Student: The target is a GCN5 family acetyltransferase from Leisingera: MTENSDHTVIRPATTEDCSSLAALSIEVWLGTYLRNGISGHFADYVLSQYTTAHFAEALDSTAERLLVSQNRDGIDGYIRVSNGRPSPAGGPSRTEISTLYVQPRHHGRGNGARLLQAGLKLCRSNSWDAPWLTSNSENARARRFYLRNGFEHAGLTRFRIGQENYPNDILQYSAL

The starting nanobody, numbered sequentially along its chain, is: EVQLVESGGGLVQAGGSLRLSCVASGITISELWPAWYRQPPGNERDWVATIPDDVPFLADSVKGRFTVSRDNAKNTLYLQMNSLEPEDTATYYCWDFWGNIWGQGTLVTVSS

Predicted structure:
Amino acid sequence: MTENSDHTVIRPATTEDCSSLAALSIEVWLGTYLRNGISGHFADYVLSQYTTAHFAEALDSTAERLLVSQNRDGIDGYIRVSNGRPSPAGGPSRTEISTLYVQPRHHGRGNGARLLQAGLKLCRSNSWDAPWLTSNSENARARRFYLRNGFEHAGLTRFRIGQENYPNDILQYSAL
Amino acid sequence: EVQLVESGGGLVQAGGSLRLSCVASGITISELWPAWYRQPPGNERDWVATIPDDVPFLADSVKGRFTVSRDNAKNTLYLQMNSLEPEDTATYYCWDFWGNIWGQGTLVTVSS
Repeated sequence: MTENSDHTVIRPATTEDCSSLAALSIEVWLGTYLRNGISGHFADYVLSQYTTAHFAEALDSTAERLLVSQNRDGIDGYIRVSNGRPSPAGGPSRTEISTLYVQPRHHGRGNGARLLQAGLKLCRSNSWDAPWLTSNSENARARRFYLRNGFEHAGLTRFRIGQENYPNDILQYSAL
Repeated sequence: EVQLVESGGGLVQAGGSLRLSCVASGITISELWPAWYRQPPGNERDWVATIPDDVPFLADSVKGRFTVSRDNAKNTLYLQMNSLEPEDTATYYCWDFWGNIWGQGTLVTVSS
């Protein structure tokens, strides 16, 4: 009998999560950015970025903090906050939310907001700056989410994959 | 200013039990998400248990044998270790997620 199917717990990521983090990241990245097939160029990029070793290295870093949301069957989202990352918009913040991913099936259940609030608490607890982030300019759902949760548009930048560049919005947490 | 101090390590025979303690100072432990890690001799540090908001999570290798808990009145995190095996031999560390603060460690040696 399952008694907590709607209960998601926010907790620190551990080294036991590294393969799940990689798999979840690949799932979310592919679903967000590739709608018309997966070329080898993009496949090579995503498989090189999201590996077990990459997350193990992040967990060892004092500049990186990761929280996961865990349901009965596994992790369904995570947030990664990175210190020492100046905003491309040129403001004072040196704290980036480098990733906030929620498994697509679990969108709209508040897990993203819960992860974001825990990430903001992490920033406060470490005396890190109010964070900035970038989001693909075509990702309207993400932009609405961040604006609703205390972020403001701060500028534009570009995200590079190989020789191709994609416009990204820079958003800055300002509700403090 | 925040400090974590472990105690309770020692020599124990396989099948035995130990309870480790981690006393927090400079902060109340209820404000922390504390965890236990261990470092076997000559190896990397491994996660053992964490208890965010009083919800325990344990590594697969220790599930069913170890329990993590805290006593807010004593400002102390506990690791109850039962059915100890030689592979549990390690220095055990207390850690706080929010502040990324480590204790000094306490050595557990499990003899066959």

Tutor: Every structure here is computed, and every effect comes from a model's assessment of the predicted interface, not from measurement.

Student: What does F57I+F97V do to the starting template?

Tutor: Predicted binding is greatly reduced. In the template, Phe57 in CDR2 rests against the target's Val9, Arg11 and Gln70. Phe97 in CDR3 contacts the target's Pro12, Arg65, Leu67 and Leu122, and its backbone hydrogen-bonds to Arg65. The variant has no reliable pose. Smaller, branched side chains may not replace those broad rings, though either edit could be responsible.

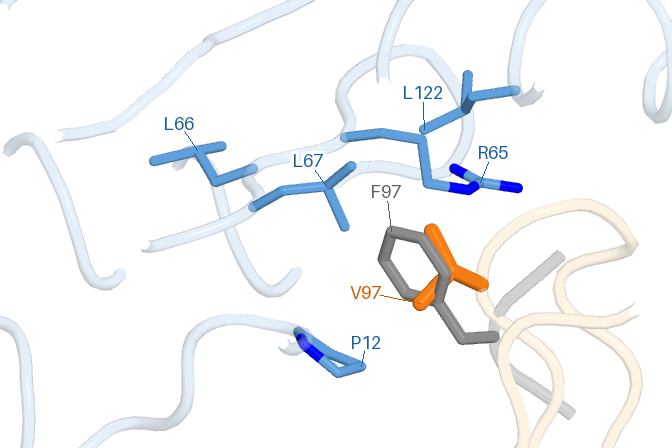
F97V is shown near the target's Pro12, Arg65, Leu67 and Leu122, with the old side chain gray, the new one orange and target residues blue. Each close-up shows one of several predicted models, with close polar atoms joined by dashes; the description keeps to bonds found in a majority of the models.

Student: And W33F+F97E?

Tutor: The predicted effect is strongly negative. Trp33 in CDR1 lies against the target's Ile10, Arg11, Pro12 and Leu67, but the model cannot place the variant confidently. A charge at position 97 probably suits the target's leucines poorly, although the smaller ring at 33 may also contribute.

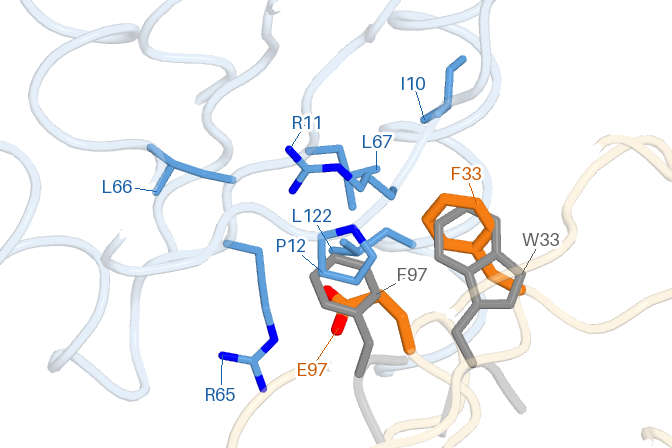
W33F+F97E is shown with target residues including Ile10, Pro12, Arg65 and Leu67.

Student: What about N100A alone?

Tutor: Predicted binding is reduced. Asn100 in CDR3 sits against the target's Arg65, and with alanine the pose becomes uncertain. The polar amide may suit that charged neighbor or help shape the loop.

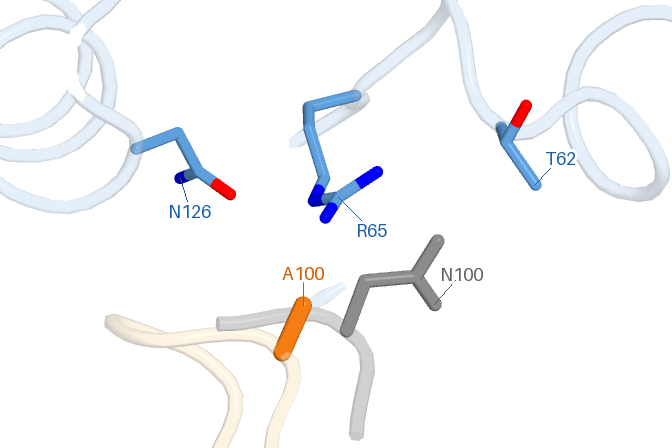
N100A is shown near the target's Thr62, Arg65 and Asn126.

Student: How does N100L compare with the template?

Tutor: It has a large negative predicted effect, again without a dependable pose. Leucine is close to asparagine in size but nonpolar, so bulk alone seems insufficient beside the target's Arg65.

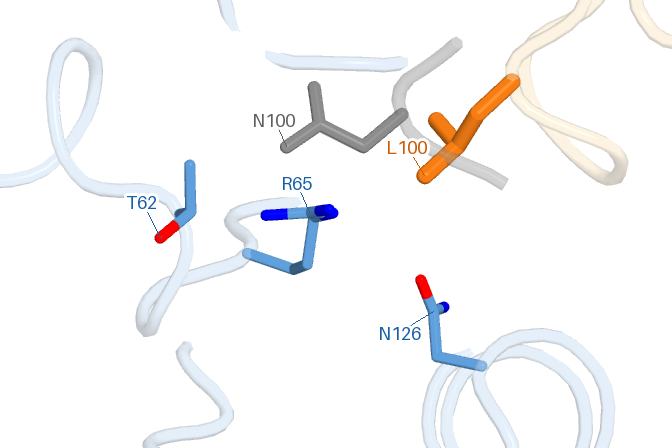
N100L is shown near the target's Thr62, Arg65 and Asn126.

Student: What happens with P52A+D53E in CDR2?

Tutor: Predicted binding is greatly improved, and this becomes the template. Pro52 touches the target's Arg11 and Pro12, while Ala52 keeps only Arg11. Asp53 has no steady contact, but Glu53 meets the target's Val9 and Ile10, hydrogen-bonds to the Ile10 backbone and forms a salt bridge with Arg114. Glutamate's extra methylene plausibly brings the charge within reach, though removing proline may also help the loop adjust.

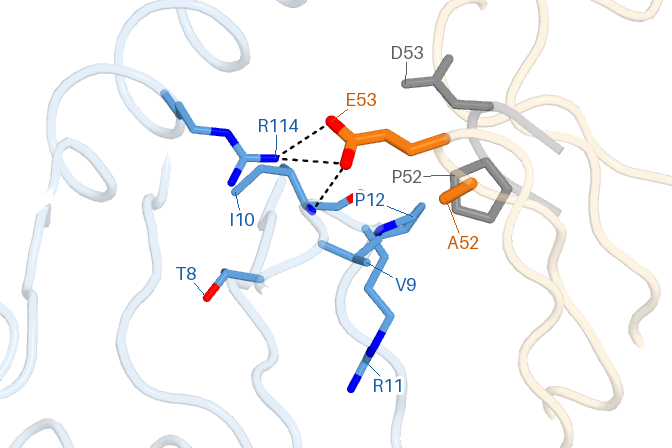
P52A+D53E is shown with target residues including Val9, Ile10, Arg11 and Arg114.

Student: From there, what does T50R+E53D do?

Tutor: The predicted effect is strongly negative. Thr50 in CDR2 contacts the target's Pro12 in the template, and the variant has no trustworthy pose. A long, charged arginine may crowd that spot, while aspartate may fall short of the target's Arg114.

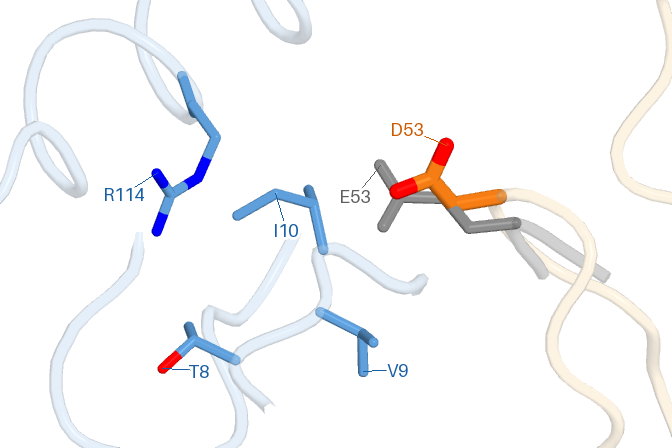
E53D is shown near the target's Thr8, Val9, Ile10 and Arg114.

Student: And L58F+F97I?

Tutor: Predicted binding is sharply reduced. Position 58 in CDR2 makes no steady contact with either side chain. Ile97 keeps the target's Pro12 and Arg65 but loses Leu67, Leu122 and the backbone hydrogen bond. The binder's Glu53 also stops packing against the target's Ile10. The missing ring is a likely cause, though an indirect effect of Phe58 remains possible.

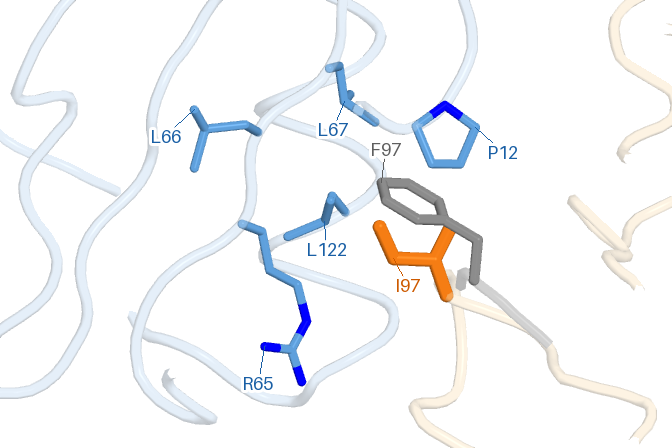
F97I is shown near the target's Pro12, Arg65, Leu67 and Leu122.

Student: What about F97P by itself?

Tutor: Its predicted effect is negative. Pro97 only grazes the target's Pro12, giving up the other contacts of Phe97. Proline has neither the ring's reach nor a backbone NH, and probably alters the loop. Elsewhere, the binder's Trp98 leaves the target's Ala118, and Trp33 and Glu53 lose packing on Ile10, although Trp33 gains a hydrogen bond to its backbone.

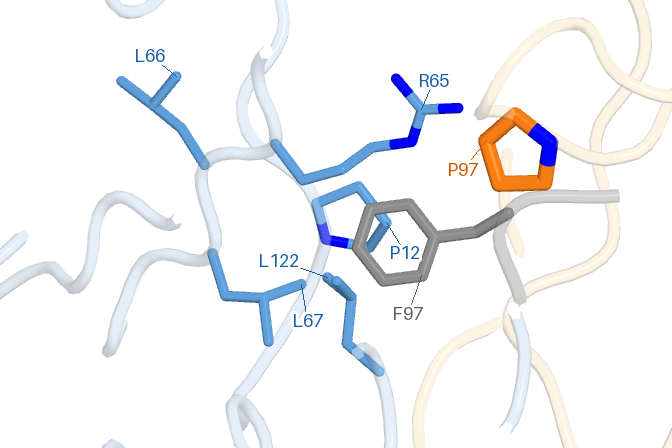
F97P is shown near the target's Pro12, Arg65, Leu67 and Leu122.

Student: How does A52G fare?

Tutor: Predicted binding is reduced. Ala52 rests on the target's Arg11, whereas glycine merely brushes Val9, Ile10 and Arg11. The binder's Glu53 also loses the target's Val9. Alanine's methyl group may supply useful packing and keep the loop steadier.

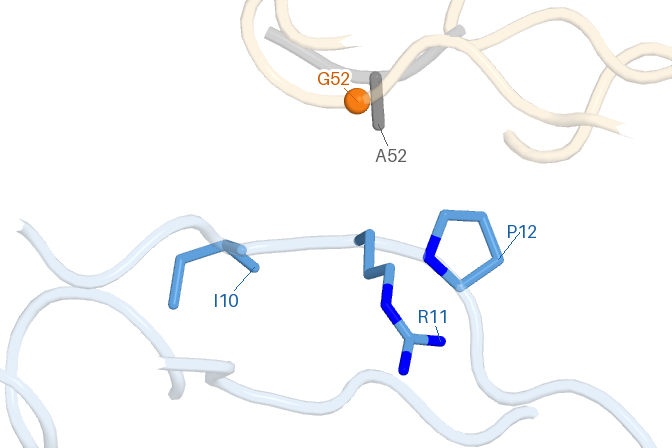
A52G is shown near the target's Ile10, Arg11 and Pro12.

Student: What does F97Y+W98F do?

Tutor: The predicted effect is negative. Tyr97 retains the contacts of Phe97 and adds a hydrogen bond to the backbone of the target's Leu66. Next door in CDR3, Trp98 lies against the target's helical Ala118, Lys121 and Leu122, with a backbone hydrogen bond to Asn126. Phe98 keeps all but Ala118, and the binder's Glu53 loses packing on Ile10. The smaller ring may cover the helix less well, or burying tyrosine's hydroxyl may cost more than its bond returns.

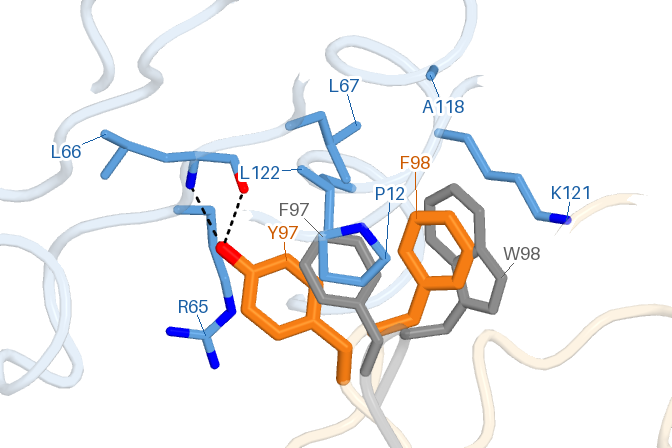
F97Y+W98F is shown with target residues including Leu66, Ala118, Lys121 and Leu122.

Student: And W33L?

Tutor: Predicted binding is greatly improved, so Leu33 joins Ala52 and Glu53 in the template. Of the target's Ile10, Arg11, Pro12 and Leu67, which Trp33 touches, leucine keeps only Pro12. The binder's Trp98 now reaches Leu67, while Glu53 loses packing on Ile10. The contacts do not readily explain the gain, but a smaller side chain may let CDR3 settle closer.

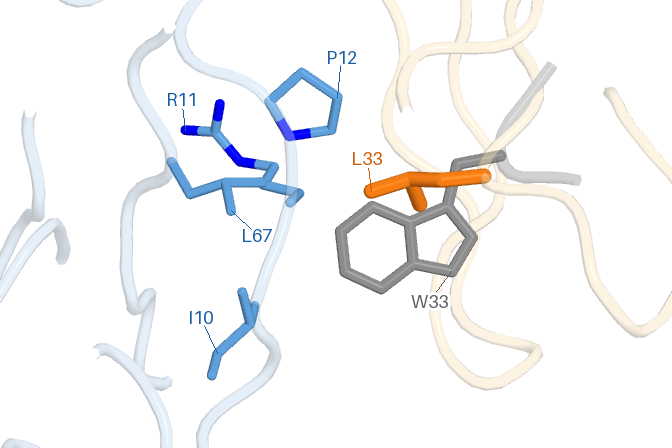
W33L is shown near the target's Ile10, Arg11, Pro12 and Leu67.

Student: What happens with P34V+E53D?

Tutor: The predicted effect is negative. Neither proline nor valine at CDR1 position 34 contacts the target steadily. Asp53 still touches the target's Val9 but loses the Ile10 hydrogen bond and Arg114 salt bridge, and the binder's Ala52 leaves Arg11. That suggests length matters as well as charge, although Val34 could contribute indirectly.

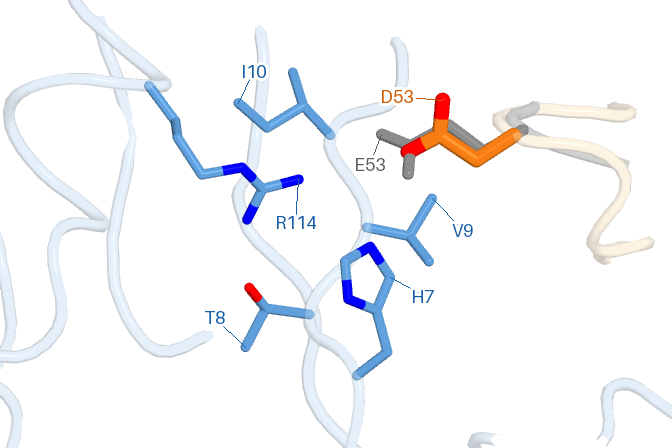
E53D is shown with target residues including Val9, Ile10 and Arg114.

Student: And E53T+F57H?

Tutor: Predicted binding is reduced. Short, neutral Thr53 only skims the target's Val9, without the hydrogen bond or salt bridge. His57, smaller and more polar than phenylalanine, keeps the target's Arg11 but loses Val9 and Gln70. The binder's Leu33 picks up Arg11, which apparently does not compensate.

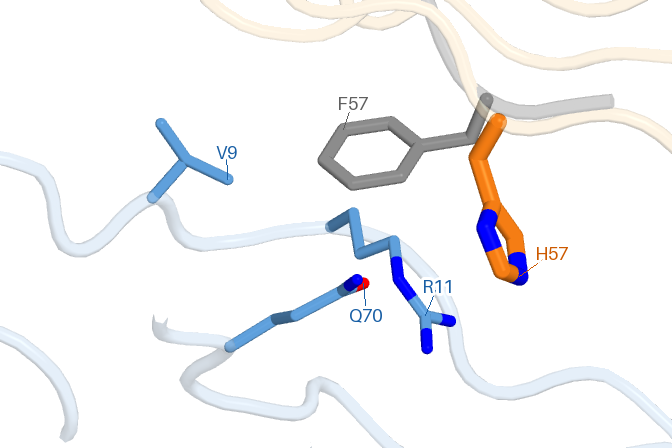
F57H is shown near the target's Val9, Arg11 and Gln70.

Student: What about W98D+N100W?

Tutor: The predicted effect is strongly negative, and no convincing pose emerges. Aspartate removes the large ring that covers the target's Leu67, Ala118, Lys121 and Leu122, while tryptophan may be too bulky beside Arg65. Either could disrupt the fit of CDR3.

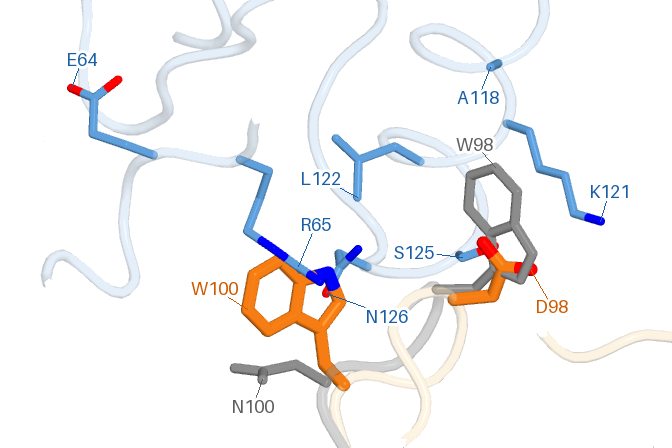
W98D+N100W is laid onto the template's pose, with target residues including Arg65, Lys121, Leu122 and Asn126.

Student: What does A59T do?

Tutor: Predicted binding is essentially unchanged, so the template stays. Ala59 in CDR2 hardly reaches the target's Glu16, whereas Thr59 hydrogen-bonds to it. The binder's Asp60 loses its backbone hydrogen bond to Glu16, but also escapes that nearby like charge, and Phe97 gains contact with the target's Leu66. These shifts may roughly cancel.

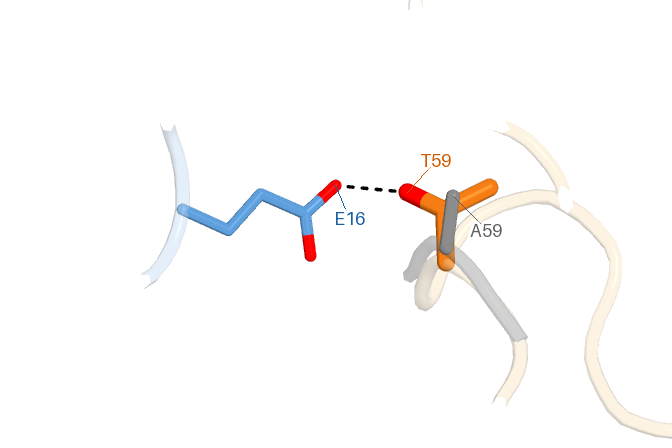
A59T is shown beside the target's Glu16.

Student: Which design comes out best overall?

Tutor: The one carrying W33L+P52A+D53E, with a confidently modelled interface and greatly improved predicted binding over the start: EVQLVESGGGLVQAGGSLRLSCVASGITISELLPAWYRQPPGNERDWVATIAEDVPFLADSVKGRFTVSRDNAKNTLYLQMNSLEPEDTATYYCWDFWGNIWGQGTLVTVSS

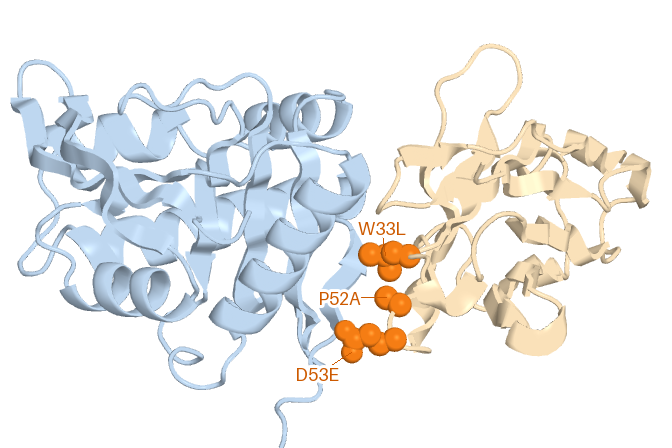
The final complex shows the target in pale blue and the binder in pale orange, with side chains that differ from the start as orange spheres.

Student: So what does this target want from a binder?

Tutor: The predictions favor large aromatic side chains in CDR3, with Phe97 and Trp98 covering the target's Pro12, Leu67 and the helix around Leu122. Beside them, they favor polar Asn100 against the target's Arg65, and leucine over tryptophan at binder position 33.

In CDR2, they favor small Ala52, a glutamate at 53 long enough to reach the target's Ile10 backbone and Arg114, and Phe57 across Val9, Arg11 and Gln70. The framework's Trp47 and Asp60 meet the target around Glu16, though neither is varied.

They disfavor glycine at 52, proline at 97, and alanine or leucine at 100. With less certainty, because the edits come in pairs, they also disfavor shortening Glu53 or replacing the rings at 57, 97 and 98 with smaller or charged side chains.